# Fitting a helical minibinder to a TrmB family regulator

An arginine projects from a helix of the target, flanked by another about one turn to either side. This positively charged ridge, with a phenylalanine near the start of the chain and a tyrosine toward its end, marked the site studied here on a TrmB family transcriptional regulator from Nocardia. The sequence may represent just one domain of the protein.

Target sequence: MAFAEPEAKVLGALSTLDPSQALTARQLCRAIRLPENSIHRVLLRFSRTGLAMSTLQGPARWRCTDCGRLAITRPVYSDYVRTRP

Starting binder sequence: PSEEERERRRIARRLFSIVHESDKILNEMDARIKRGEASESFKRAARRLERLADKAFMIAMALAA

Co-folded model of the target and the binder:
């Protein structure tokens, strides 16, 4: 059973992106079907805690940091990380 | 995994759940603030709850490490 589902879903989605990719909160909302305000709050927490970062110019686009990638690999989050064949 | 590791994971999961529920409350509070329906003390309470939720999140991450 998943816990802290919004955080795990957002971090999981960001962690599967190619390093050159970043998503807006709206794009994340479409991908993981959570309310945009919830996604935004989670992203701000990740920024404050060093797990994600956003662009400073234009619409904020979000990507996972190295710390965030390590965090999502914990066994407690394994259901939210896709393994590529 | 040791019994201690299982207990740490169990506690971390509960803390993550608390963070999630706190965020639901914060979203409701933020909506009132955006509508101009909030006193300064209400705004301070929201900021305090947000800081506590951030702390709970960090503790859960440390326990799950």
């Amino acid at each position: 059973m998943a816990f802290a589902e919004p955080e795990a879903k957002v971090l999981g989605a960001l962690s599967t992106l190619d390093p050159s990719q970043a998503l807006t909160a709206r794009q994340l909302c479409r991908a993981i079907r959570l309310p945009e305000n919830s996604i935004h709050r989670v992203l701000l927490r990740f920024s404050r805690t060093g797990l994600a970062m956003s662009t400073l110019q234009g619409p904020a686009r979000w990507r996972c940091t190295d710390c965030g990638r390590l965090a999502i690999t914990r066994p407690v989050y394994s259901d939210y990380v896709r393994t590529r064949p | 995994p040791s019994e201690e590791e299982r207990e740490r994971r169990r506690i971390a999961r509960r803390l993550f759940s608390i963070v999630h529920e706190s965020d639901k409350i914060l979203n409701e509070m933020d909506a009132r603030i955006k509508r101009g329906e909030a006193s300064e003390s209400f705004k301070r309470a929201a900021r305090r709850l947000e800081r506590l939720a951030d702390k709970a999140f960090m503790i859960a991450m440390a326990l799950a490490a």

The 65-residue binder presented two helices to the target. Each design carried one mutation, chosen by a script, and was compared with the current lead, initially the starting binder. All structures were predicted, and every verdict on binding was computed from their interfaces rather than measured.

## Design 1: F16L

Phe16, in the binder's first helix, packed against the target's Phe3 and Tyr77. With leucine in its place, predicted binding was reduced, and the starting binder remained the lead. No reliable pose emerged. Leucine is hydrophobic but lacks a broad, flat ring, which may have mattered on this part of the target.

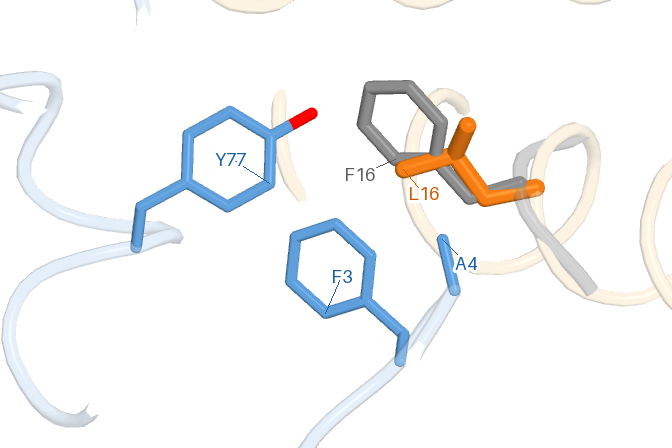
F16L laid onto the earlier pose near target Phe3, Ala4 and Tyr77, with the old side chain gray, the new one orange and target residues blue. Each close-up shows one of several predicted models, with close polar atoms joined by dashes; the discussion ignores those that don't recur across predictions.

## Design 2: R9A

Arg9, earlier in the same helix, only grazed the target's Pro75. The alanine variant was a far poorer predicted binder and was dropped. It could not be placed with confidence. So faint a contact hardly explains the loss, although a side chain with some reach may be needed here.

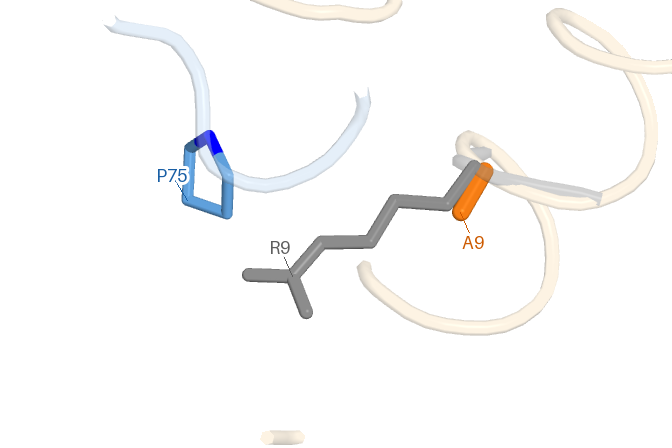
R9A superimposed on the earlier pose, beside target Pro75.

## Design 3: R9W

The same binder arginine, with its marginal contact to target Pro75, was changed to tryptophan. The mutation was predicted to be beneficial, and this design became the current lead. Trp9 packed against the target's Val76, while binder Ala65 gained contact with target Arg74. The large indole ring probably covered nonpolar surface that arginine suited poorly and alanine could not reach.

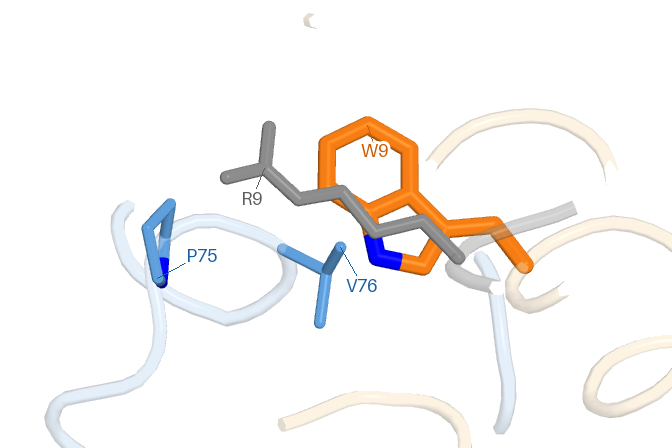
R9W beside target Pro75 and Val76.

## Design 4: L26E

Leu26, farther along the first helix, lay against the target's Arg41. Glutamate here was predicted to destabilize the complex, so leucine stayed. Glu26 kept the packing and added a salt bridge to Arg41, but binder Met61 lost a backbone hydrogen bond to target Arg74, and Ala65 lost its packing there. An exposed ion pair may have been poor compensation for leucine's nonpolar surface.

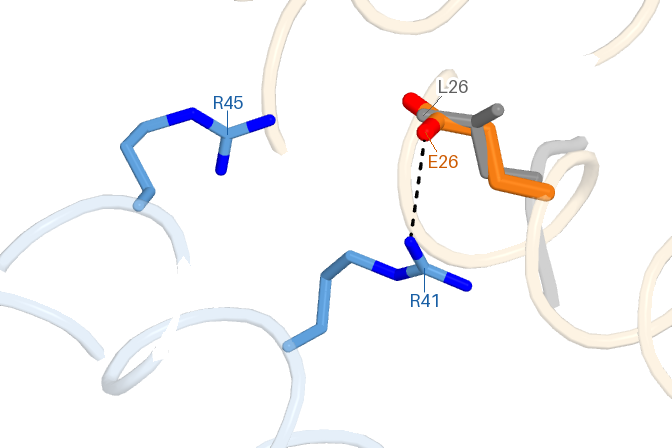
L26E with target Arg41 and Arg45.

## Design 5: E50M

Glu50, in the binder's second helix, formed salt bridges with target Arg41 and Arg48 and packed against the latter. Predicted binding was sharply reduced by methionine, which was not kept. The model gave no dependable pose. Methionine can lie along an arginine side chain but cannot balance its charge, suggesting that the carboxylate was the important feature.

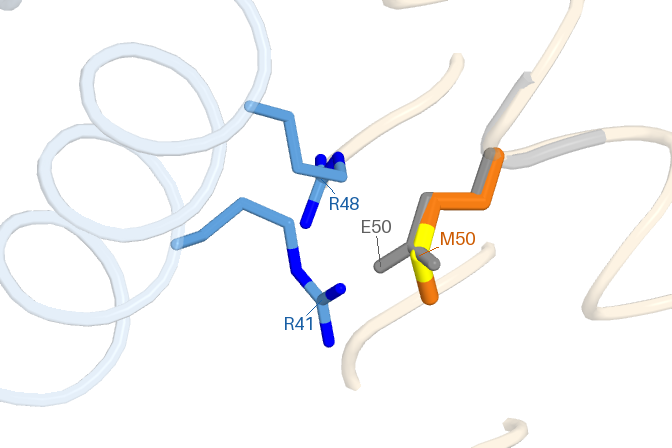
E50M overlaid on the earlier pose, with target Arg41 and Arg48.

## Design 6: F57E

Phe57, also in the second helix, was surrounded by the target's Glu7, Arg45, Phe46, Thr49 and Leu51. Replacing it with glutamate was predicted to be strongly deleterious, and the lead stood. The binder's placement became uncertain. Despite the nearby arginine, this pocket probably needed hydrophobic bulk, and a carboxylate would be costly to bury close to Glu7.

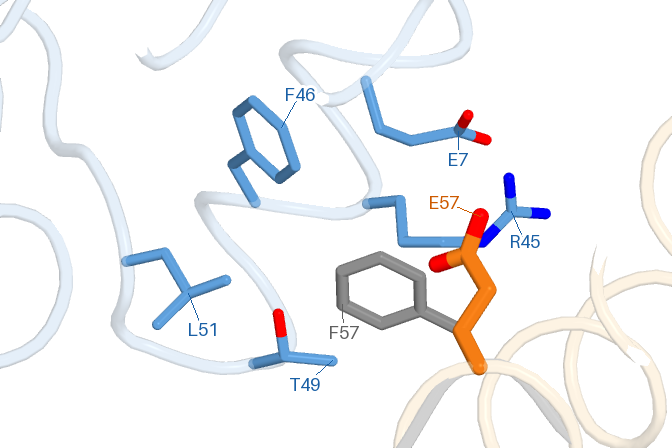
F57E laid onto the earlier pose among target Glu7, Arg45, Phe46, Thr49 and Leu51.

## Design 7: L26V

Binder Leu26, resting on target Arg41, was shortened to valine. The result was a poorer predicted binder and was set aside. Val26 still touched Arg41, but the backbone hydrogen bond from binder Met61 to target Arg74 disappeared, as it had with glutamate. Leucine may have offered the best nonpolar fit of the three, though the local contacts did not explain the distant loss.

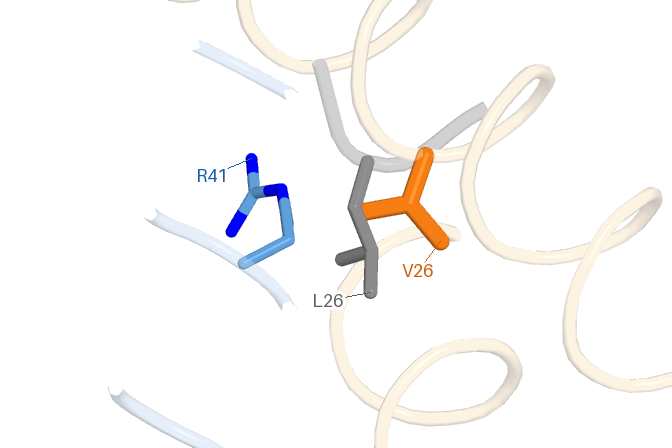
L26V against target Arg41.

## Design 8: A53I

Ala53, in the binder's second helix, made only a glancing contact with target Arg45. Isoleucine was predicted to destabilize the complex severely and was rejected. No convincing pose was found. The branched side chain may have crowded Arg45, which formed salt bridges with binder Asp23 and Asp54.

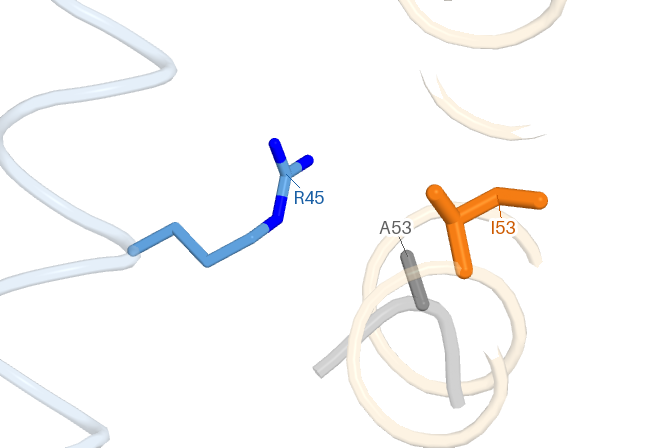
A53I next to target Arg45.

## Design 9: A53Y

Tyrosine was then tried in place of the same alanine at the edge of target Arg45. Predicted binding was greatly reduced, and Ala53 was retained. Again the binder had no well-defined placement. Two differently shaped large residues had fared alike, suggesting that the light contact reflected a confined position with little room to fill.

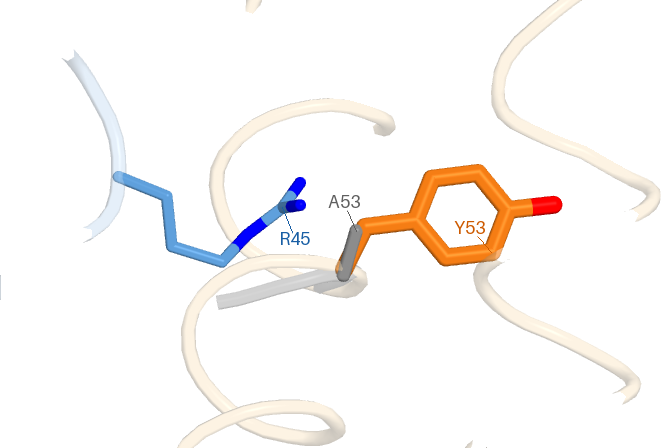
A53Y superimposed on the earlier pose, near target Arg45.

## Design 10: R13F

Arg13, in the binder's first helix, packed against target Phe3. Phenylalanine made a much poorer predicted binder, leaving the lead as it was. The complex could not be modelled reliably. Arginine can lay its flexible chain and charged tip against an aromatic ring, an arrangement that a rigid phenyl group may have been unable to reproduce.

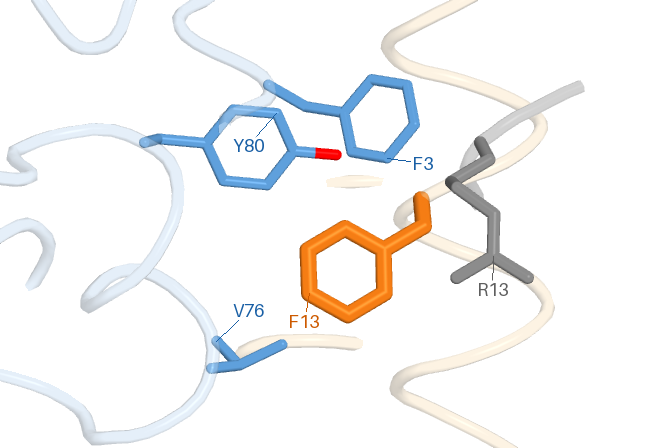
R13F with target Phe3, Val76 and Tyr80.

## Design 11: A64L

Ala64, in the binder's short terminal loop, touched target Phe3. With leucine there, predicted binding was improved, and the mutation joined R9W in the current lead. Leu64 made a backbone hydrogen bond to target Arg74. Binder Phe16 gained packing on target Glu7, while Ala65 lost its contact with Arg74. Because the new bond used the backbone, leucine probably helped indirectly, by repositioning the end of the chain.

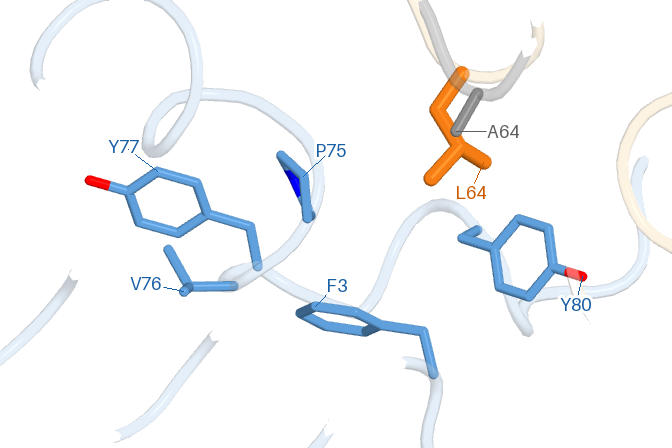
A64L among target Phe3, Pro75, Val76, Tyr77 and Tyr80.

## Design 12: D54T

Asp54, in the binder's second helix, formed salt bridges with target Arg45 and Arg48. Threonine was predicted to be highly deleterious and was discarded. Thr54 packed on both arginines and hydrogen-bonded to Arg45, but the pose shifted. Binder Phe16 lost target Ala4 and Glu7, and binder Asp23 exchanged its packing on target Arg41 for a salt bridge. These and other new contacts apparently could not replace a negative charge between the two arginines.

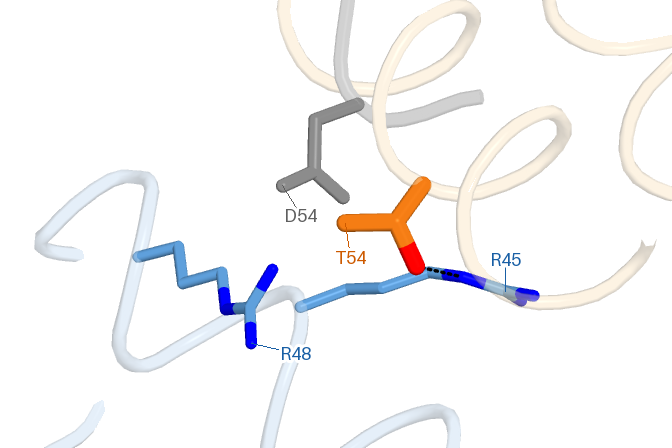
D54T with target Arg45 and Arg48.

## Design 13: L64F

Binder Leu64, whose backbone bonded to target Arg74, was enlarged to phenylalanine. This gave a poorer predicted binder, so leucine was kept. Phe64 packed on the target's Arg74, Pro75 and Val76, but the hydrogen bond was gone. The ring may have gained its contacts at the expense of the backbone position that leucine allowed.

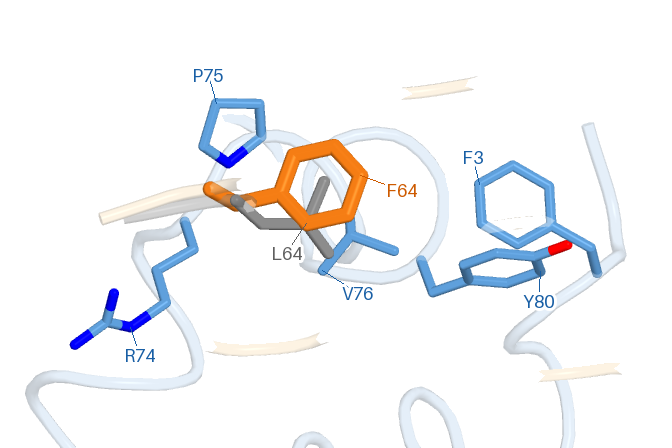
L64F near target Phe3, Arg74, Pro75, Val76 and Tyr80.

## Design 14: D23S

Asp23, in the binder's first helix, packed on target Arg41 and formed a salt bridge with Arg45, but lay near the like-charged Glu7. Serine was predicted to destabilize the complex markedly and went no further. No trustworthy pose remained. The attraction to Arg45 probably outweighed any repulsion from Glu7.

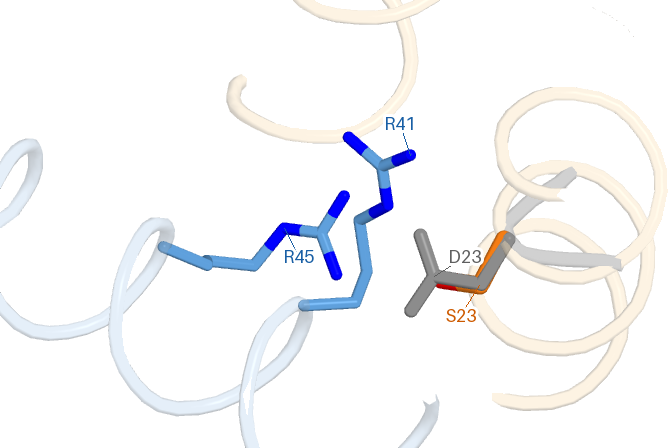
D23S overlaid on the earlier pose, with target Arg41 and Arg45.

## Design 15: F16V

In the current lead, binder Phe16 lay against target Ala4 and Glu7. Predicted binding was reduced when it became valine, and the lead did not change. Val16 touched the target's Phe3 and Ala4 but not Glu7, and binder Phe57 lost contact with target Thr49. The shorter side chain seemed unable to span the surface covered by the ring.

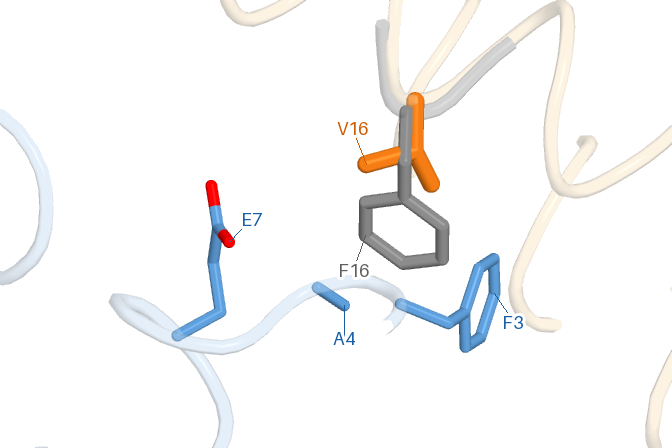
F16V beside target Phe3, Ala4 and Glu7.

## Design 16: F16L

Leucine was tried again for binder Phe16, now in the R9W+A64L background, where the ring packed on target Ala4 and Glu7. The variant was a far poorer predicted binder and was not adopted. Leu16 touched target Glu5 instead. All the substitutions at this position pointed to a need for phenylalanine's size or shape, beyond hydrophobicity alone.

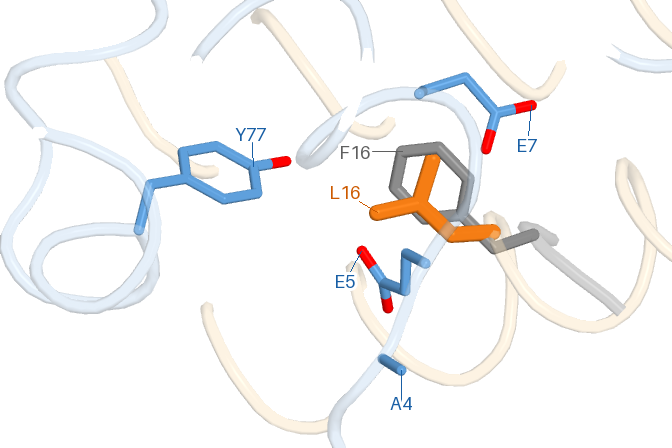
F16L with target Ala4, Glu5, Glu7 and Tyr77.

## Design 17: A65P

Ala65, the binder's terminal residue, had no consistent contact with the target. Proline was predicted to stabilize the complex and was carried forward. Pro65 formed a backbone hydrogen bond to target Arg74. Binder Met61 gained packing on Arg74 and binder Asn27 on target Asn37, while binder Asp23 no longer lay close to target Glu7. Proline's restricted backbone may have held the terminus in a suitable orientation.

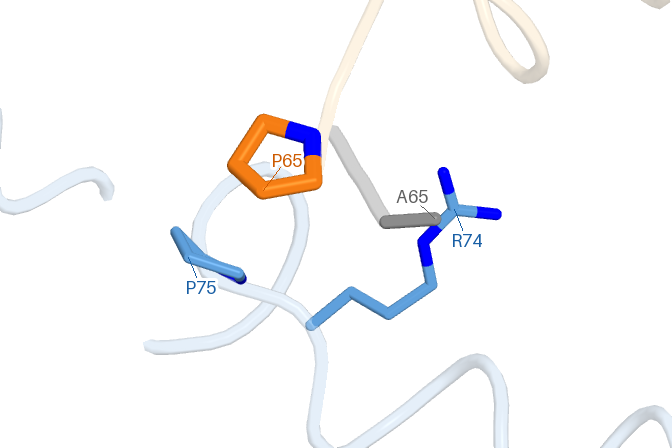
A65P beside target Arg74 and Pro75.

## What the target wants from a binder

The best design, R9W+A64L+A65P, was a far better predicted binder than the starting sequence, and its interface was modelled with confidence.

Final binder sequence: PSEEERERWRIARRLFSIVHESDKILNEMDARIKRGEASESFKRAARRLERLADKAFMIAMALLP

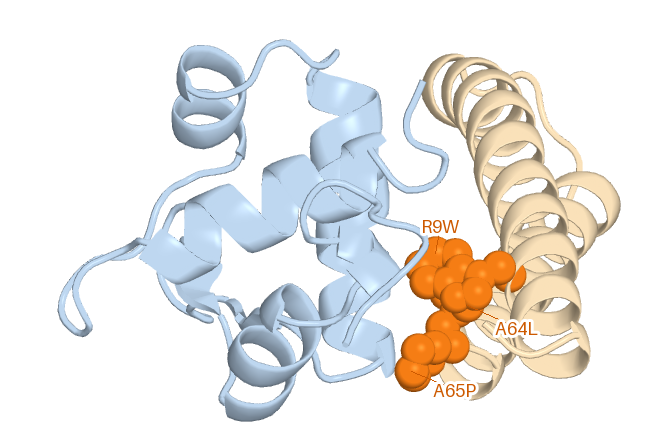
The whole final complex, with the target pale blue, the binder pale orange and side chains that differ from the start as orange spheres.

Along the target's ridge of Arg41, Arg45 and Arg48, the predictions favored acidic binder residues at positions 23, 50 and 54, with leucine at 26 and a small side chain at 53. Binder Asn27 and Asp30 also bonded to Arg41, although neither was varied.

Beside the ridge, the predictions favored binder Phe57 against target Arg45, Phe46, Thr49 and Leu51. The start of the target chain was best served by binder Phe16, over Phe3, Ala4 and Glu7, and binder Arg13, against Phe3. Toward the target's other end, they favored tryptophan at binder position 9, covering Pro75, Val76 and also Phe3. Leucine at 64 and proline at 65 completed a tail that, with Met61, made backbone hydrogen bonds to target Arg74.

The predictions argued against neutralizing the three tested acids, adding charge at 26 or 57, shrinking 9, 16 or 26, enlarging 53, or placing phenylalanine at 13 or 64. An extra salt bridge or more packing was not enough when existing interactions were given up in exchange.